# Side-chain preferences of a nanobody directed at a DUF2188 domain protein

An arginine projects from one strand of the target, a DUF2188 domain-containing protein from Mycoplasmatota, offering a binder both a positive charge and a long side chain to lie against. The starting nanobody faces this arginine with its CDR2 loop, while its CDR3 loop runs beside a strand near the target's C-terminus.

Target sequence: MAEKEKVLEVKDKEAKELAAVWHVSQHPDGWKVIRQGGVKAIKTFDTQKEAIEYAKQLAKNNEGRYLIHSQKGKIRAGQSFKDK

Starting nanobody: EVQLVESGGGVVQPGGSLRLSCAASGFTISTYNMYWYRQAAGIERELIASIFSDGRTDYVDSVKGRFTISRDNSENTMYLQMNSLRAEDTGLYYCAKNLKPDDGNIYYLEPEYLVWGQGTLVTVSS

Folding the sequences together gives this model.
Amino acid sequence: MAEKEKVLEVKDKEAKELAAVWHVSQHPDGWKVIRQGGVKAIKTFDTQKEAIEYAKQLAKNNEGRYLIHSQKGKIRAGQSFKDK
Amino acid sequence: EVQLVESGGGVVQPGGSLRLSCAASGFTISTYNMYWYRQAAGIERELIASIFSDGRTDYVDSVKGRFTISRDNSENTMYLQMNSLRAEDTGLYYCAKNLKPDDGNIYYLEPEYLVWGQGTLVTVSS
């Protein structure tokens, strides 16, 4: 009884919220958007522009940020959004 | 006028800890995104940790869980607490900031778009 309530409270308290951070990564065959802490791409695109616009909208809607990676994996730019 | 001065580097054994400081003058650190970079011999500087104007932080995978970026706005100083140090962490550590305060626009992280300190050397060796 107490252990069951404790487990439920821990799960609720640790209901995980991935950071509102999206990564735009280039790939030889295309571009990917993945949420930080996630295991697979949310969506893939033929162009960087499309991937950036998608990640930008996600970051904006969630008061988060997106980060742009080079092909070698270095983060070269980002943009952060806050509620005005 | 604008200055970033790193300190706290030194020689430490593997598994050890160091705390780096970045004393800022000429600007208010809490209005900027601030960064730690490191540079090993023969390698380009790499971003390792960020603290954003709103206080949110981020880390590259190689340091996540071992390093903690923080700041003390009353002292206008940023810190990097480095725990569980490894030989691979040896290098010159720089603090950096964007040219402009965080205003919601795109910020660039390539070296030519940043303002740099002089660096402080960390050596991890037995």

All structures and effects described here come from comparing computer-predicted complexes, and none is measured. Residues are numbered sequentially along each chain, without an antibody numbering scheme.

The arginine is target R65. In the starting model it touches binder F52, forms a salt bridge with binder D58 and lies near the like charge of binder R56. In CDR3, Y107 and L109 make backbone hydrogen bonds with target G78 and R76, respectively, while framework residue E44 pairs with target K74. Each design edits the incumbent, meaning the best nanobody so far.

## 1. T57→W

The CDR2 edit T57→W is predicted to boost binding. The threonine only grazes target R65, whereas W57 makes a backbone hydrogen bond to target Q36. Its neighbours also rearrange: binder D54 replaces D58 as the salt-bridge partner of R65, and D58 loses its hydrogen bond to Q36. Binder F52 reaches target L67, and binder R56 leaves the like charge of R65 and meets target V21. The tryptophan may therefore act indirectly, by changing how the loop sits. This design becomes the incumbent.

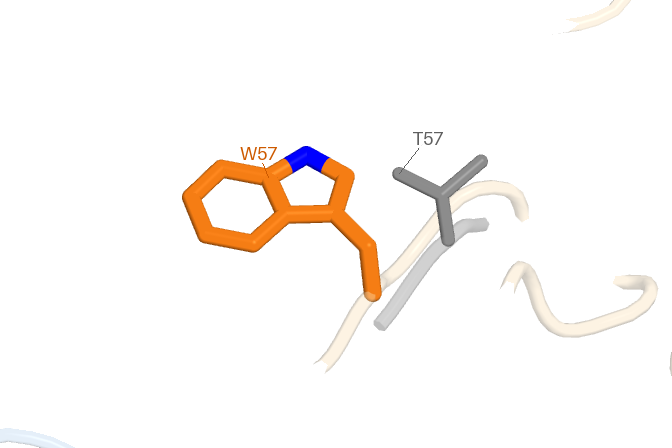
The T57→W edit, with the old side chain gray and the new one orange; target residues, blue in close-ups, are too distant to appear here. In every panel, a dashed line is a polar contact in that particular model; the text goes by what most predictions agree on, which may be fewer bonds.

## 2. Y108→P

Y108→P, in CDR3, is predicted to diminish binding sharply. The tyrosine rests against target A77, but the proline variant cannot be placed reliably on the target. Proline restricts the backbone and lacks an amide hydrogen, so it plausibly distorts the segment that pairs with the target strand.

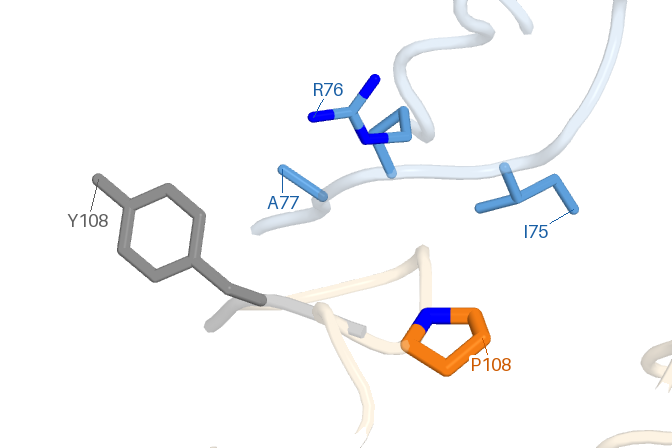
Y108→P overlaid on the earlier pose, beside target I75, R76 and A77.

## 3. W57→T and G104→L

Combining the reversion W57→T with the CDR3 edit G104→L greatly diminishes predicted binding. In the incumbent, W57 and G104 make backbone hydrogen bonds to target Q36 and Q79, respectively; the variant yields no dependable complex. The reversion gives up an earlier gain, and leucine may fit poorly where glycine sits, but this design does not separate their costs.

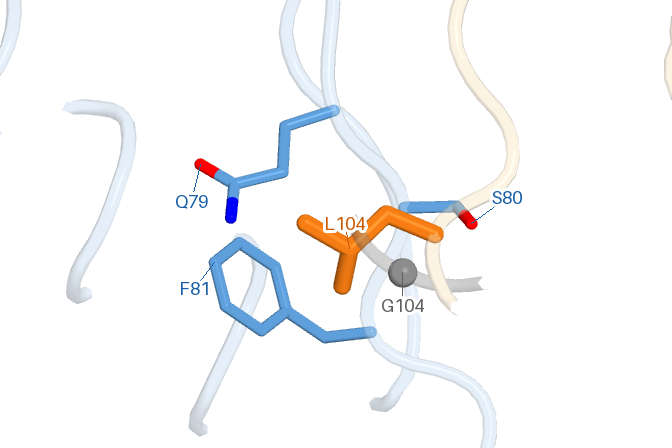
G104→L superimposed on the earlier pose, with target Q79, S80 and F81.

## 4. G104→Q

With W57 retained, G104→Q is predicted to diminish binding severely. The binder's placement becomes uncertain, and with it the backbone bond to target Q79. Glycine can adopt backbone angles that are unfavorable for other residues, and a need for that freedom, or simply for space, would fit both the glutamine and leucine variants.

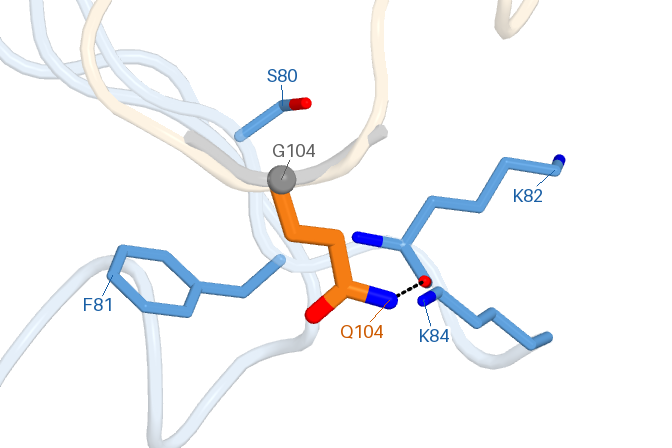
G104→Q with target S80, F81, K82 and K84.

## 5. W57→Y

W57→Y leaves predicted binding essentially unchanged. Tyrosine preserves the backbone hydrogen bond to target Q36, although a salt bridge between binder E110 and target R76 disappears. Whatever tryptophan does for CDR2, another aromatic residue appears able to do. The incumbent keeps W57.

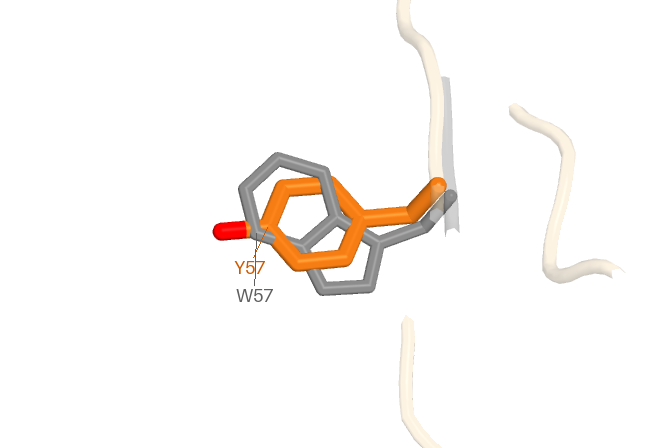
W57→Y, with no target residue near enough to be drawn.

## 6. I106→S

The CDR3 edit I106→S is expected to diminish binding by a wide margin. Isoleucine lies against target Q79, whereas the serine variant has no trustworthy bound arrangement. A small polar side chain probably cannot replace the nonpolar surface that covers this part of the strand.

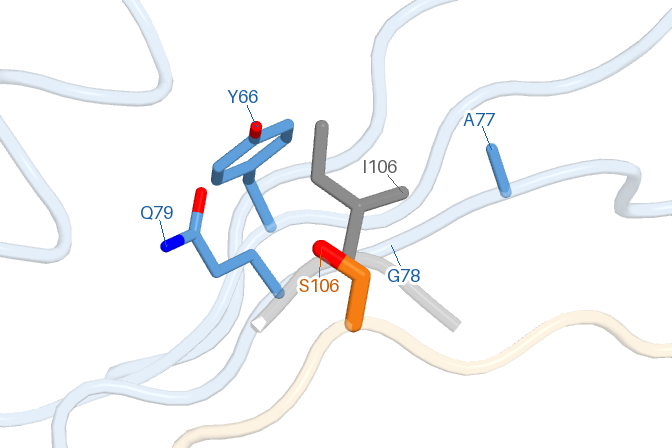
I106→S among target Y66, A77, G78 and Q79.

## 7. Y108→F

Removing a hydroxyl group through Y108→F is predicted to diminish binding. The ring still contacts target A77, and binder D58 even regains a hydrogen bond to target Q36, so the contacts do not explain the decline. Phenylalanine costs less than proline here, but tyrosine stays.

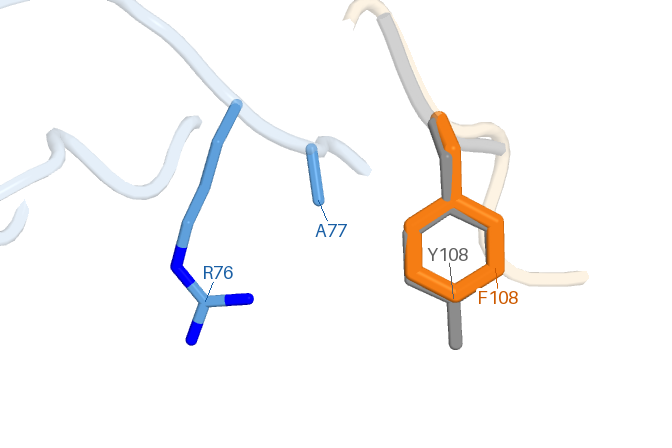
Y108→F next to target R76 and A77.

## 8. L109→V

L109→V strongly diminishes modelled binding. This CDR3 leucine nestles against target I75, R76 and A77 while its backbone bonds to that of R76. With valine, no reliable complex emerges. Valine is also hydrophobic, but it is shorter and branches closer to the backbone, which suggests that reach and shape matter here.

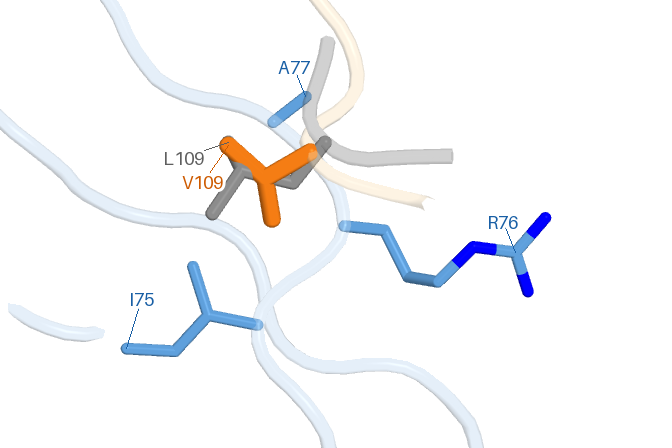
L109→V placed on the earlier pose, with target I75, R76 and A77.

## 9. R56→W and W57→I

Together, the CDR2 edits R56→W and W57→I are predicted to boost binding. R56 touches target V21 and hydrogen-bonds to the backbone of target E63; W56 instead spreads across target V21, Q36, R65 and L67. I57 makes no persistent contact. Elsewhere, binder Y107 gains a hydrogen bond to target S80, while binder L47, D58 and D102 lose contacts with target I75, Q36 and R65, respectively.

A broad, uncharged ring plausibly suits a patch of aliphatic side chains and arginine better than another positive charge does, although the gain belongs to the pair of edits. Both enter the incumbent.

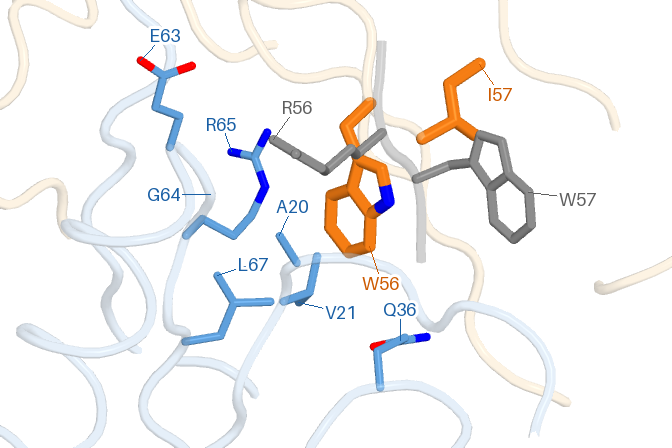
R56→W and W57→I, with target residues including V21, Q36, E63, R65 and L67.

## 10. E110→D

Predicted binding holds steady after E110→D in CDR3. Both acids lie against target R76, and the shorter aspartate also forms a salt bridge with it. An exposed ion pair may add little because water competes for both charges. E110 is retained.

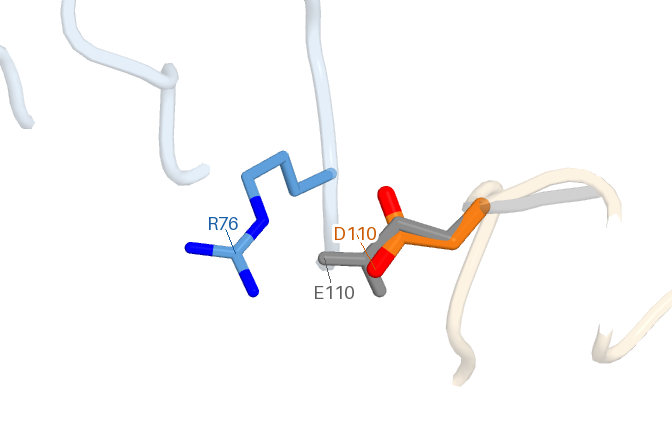
E110→D beside target R76.

## 11. F52→Y

Adding a hydroxyl in CDR2 through F52→Y is predicted to boost binding. Phenylalanine contacts target R65 and L67, while tyrosine keeps only the R65 contact. Aromatic rings generally associate well with arginine, but no new hydrogen bond appears, and the contacts leave tyrosine's advantage unexplained. The new incumbent carries Y52, W56 and I57.

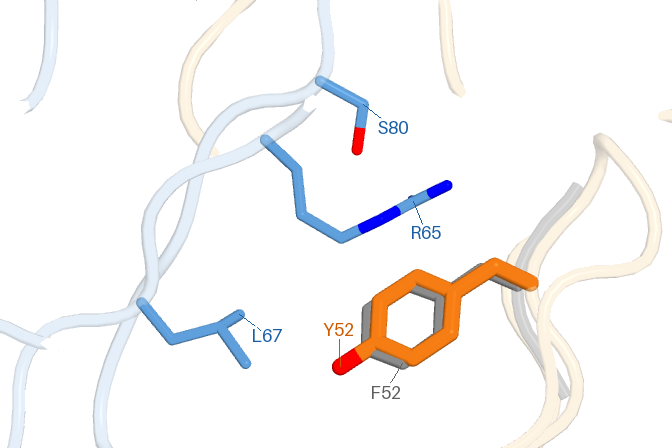
F52→Y with target R65, L67 and S80.

## 12. D54→F

D54→F, also in CDR2, is predicted to diminish binding greatly. The aspartate forms a salt bridge with target R65 and touches target K82; phenylalanine lies against target V21 and R65 without offering a countercharge. Binder Y52 loses R65, and binder W56 exchanges V21 and R65 for target H23 and I75. The added ring seems to displace its aromatic neighbours, and a new hydrogen bond from binder D102 to target S80 does not compensate.

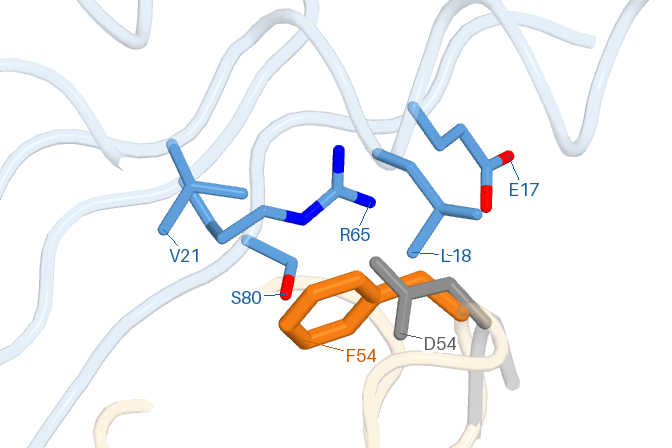
D54→F with the old binder laid onto the new pose, near target E17, L18, V21, R65 and S80.

## 13. N105→H

N105→H makes no appreciable difference to predicted binding. Asparagine and histidine alike only brush target G78 and Q79, so this CDR3 side chain appears to contribute little, despite lying between the sensitive binder positions 104 and 106. The incumbent is unchanged.

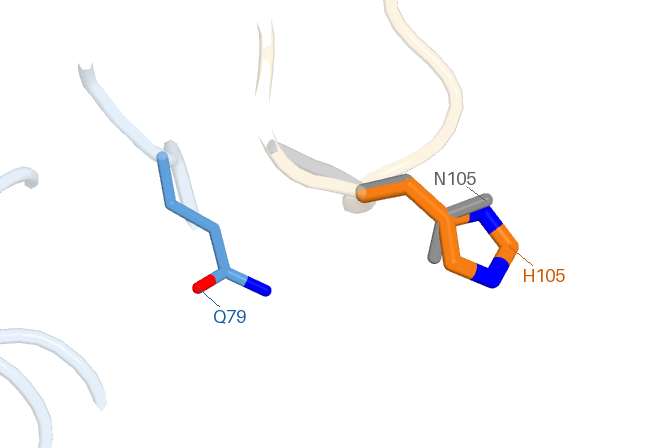
N105→H near target Q79.

## 14. D54→R

The charge reversal D54→R is expected to diminish binding. Position 54 gives up its salt bridge with target R65 for one with target D83, together with a backbone hydrogen bond to target K84. Binder D58 now pairs with R65, but binder Y52 loses that arginine, and binder W56 loses target Q36 and L67. The new polar contacts may explain why arginine costs less than phenylalanine.

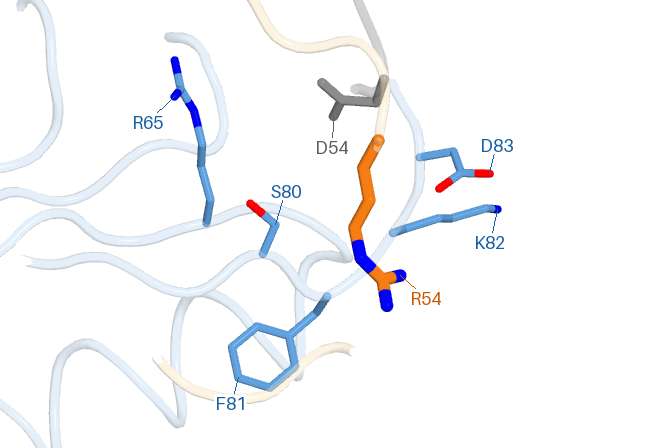
D54→R with target R65, S80, F81, K82 and D83.

## 15. W56→G and Y107→F

Pairing W56→G with Y107→F diminishes predicted binding. Glycine gives up the tryptophan's broad coverage and scarcely reaches target R65. In CDR3, F107 keeps its contacts with target G78 and Q79 and adds target L67, but lacks the hydrogen bond to target S80. Binder D58 replaces D54 opposite R65, and framework L47 meets target I75. Either the missing ring or the missing hydroxyl could account for the decline, and neither edit is kept.

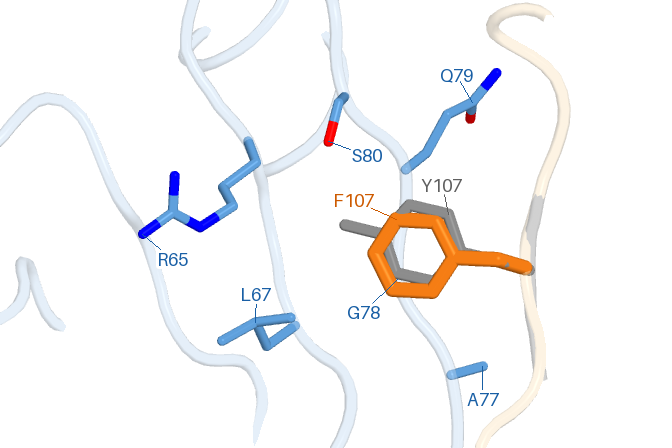
Y107→F among target R65, L67, A77, G78, Q79 and S80.

## 16. L109→G

L109→G is predicted to diminish binding drastically. Glycine removes the side chain that fits against target I75, R76 and A77, and the variant finds no convincing position on the target. Taken with the valine result, this suggests that backbone pairing here needs support from a sufficiently long hydrophobic side chain.

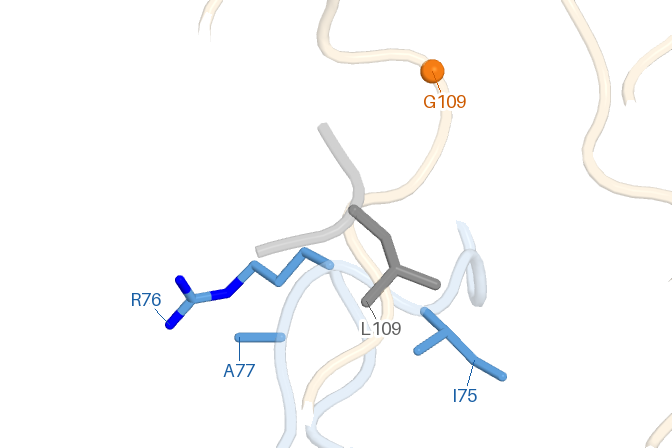
L109→G overlaid on the earlier pose, with target I75, R76 and A77.

## 17. D54→Q

Modelled binding is heavily diminished by D54→Q. Glutamine still touches target K82 but, being neutral, cannot form the salt bridge with target R65, which passes to binder D58. Binder W56 shifts from target V21, Q36 and L67 to target S80 and K82. Every replacement tried at position 54 both removes its bridge to R65 and disturbs W56, so the aspartate probably helps hold CDR2 in register.

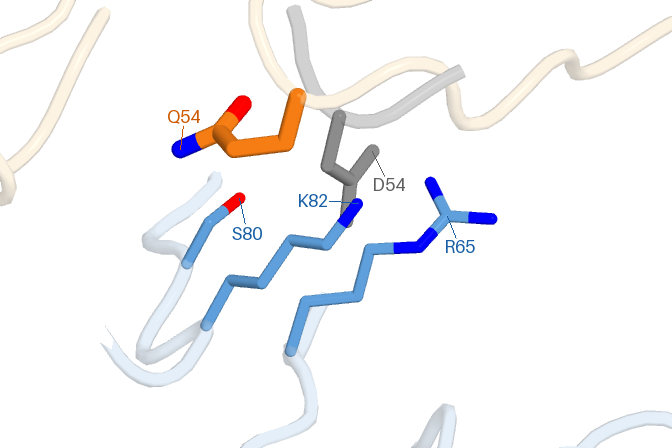
D54→Q beside target R65, S80 and K82.

## 18. Y52→E and W56→E

The double edit Y52→E and W56→E is predicted to diminish binding steeply. Both original rings contact target R65, with W56 also covering target V21, Q36 and L67, and the acidic variant gives no credible complex. Although glutamate complements arginine in charge, it offers little nonpolar surface, and more acids near binder D54 and D58 may repel one another.

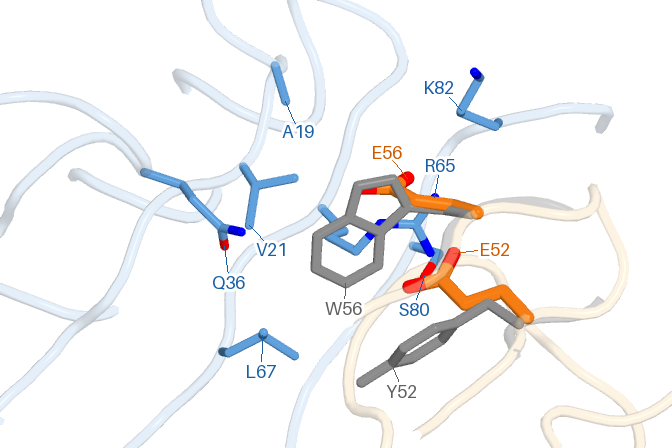
Y52→E and W56→E set on the earlier pose, with target residues including V21, Q36, R65 and L67.

## 19. Y52→E

On its own, Y52→E is predicted to diminish binding severely. The ring that meets target R65 is gone, and the binder cannot be placed with confidence even with W56 present. This edit alone thus suffices for a large loss. The order of tyrosine, phenylalanine and then glutamate suggests that position 52 needs an aromatic face more than an opposite charge.

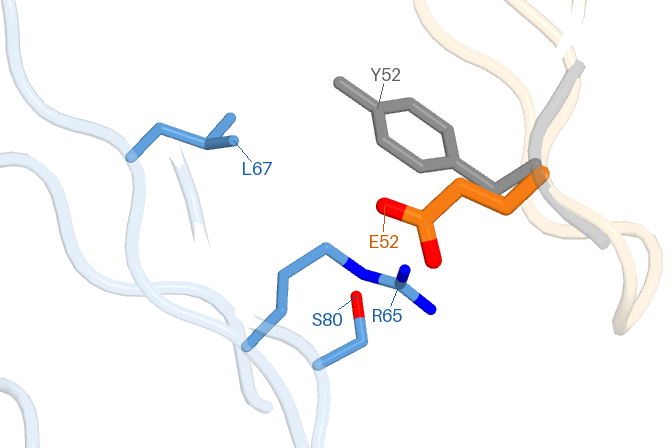
Y52→E superimposed on the earlier pose, with target R65, L67 and S80.

## The best design and what the target favors

The best nanobody overall is design 11, which differs from the start by F52→Y, R56→W and T57→I. Its predicted binding is far better than that of the starting nanobody, and its interface is modelled with confidence.

Final nanobody: EVQLVESGGGVVQPGGSLRLSCAASGFTISTYNMYWYRQAAGIERELIASIYSDGWIDYVDSVKGRFTISRDNSENTMYLQMNSLRAEDTGLYYCAKNLKPDDGNIYYLEPEYLVWGQGTLVTVSS

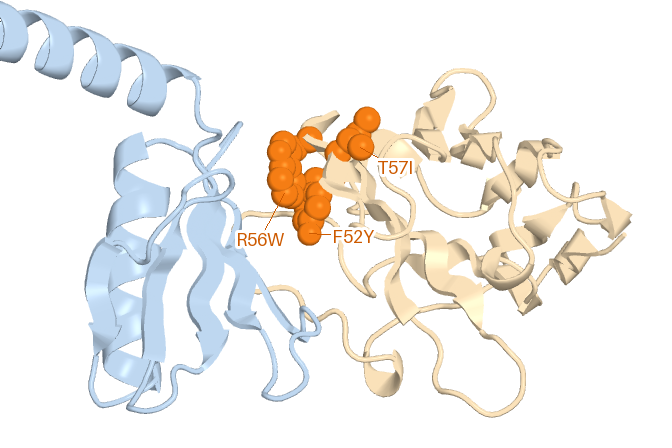
The whole final complex, with the target pale blue, the binder pale orange and the side chains that differ from the start as orange spheres.

Around target R65, the predictions favor a combination of aromatic surface and a well-placed acid. In CDR2, this means tyrosine at 52 against the arginine and aspartate at 54 to pair with its charge. The best design also has tryptophan at 56 across target V21, Q36, R65 and L67, although that position is only ever edited alongside another. Binder D58 contacts target Q36, and framework E44 pairs with target K72 and K74, but neither is tested by an edit.

Along the target strand from R76 to S80, the predictions favor a CDR3 that keeps its backbone pairing and close side-chain fit: glycine at 104, isoleucine at 106, tyrosine at 108 and leucine at 109. Binder Y107 shares in that pairing, though the value of its hydroxyl is not isolated. Binder positions 57, 105 and 110 allow some variation.

The predictions disfavor replacing the aspartate at 54, exchanging the ring at 52 for an acid, adding a side chain at 104, placing proline at 108 and shrinking the hydrophobic residues at 106 or 109.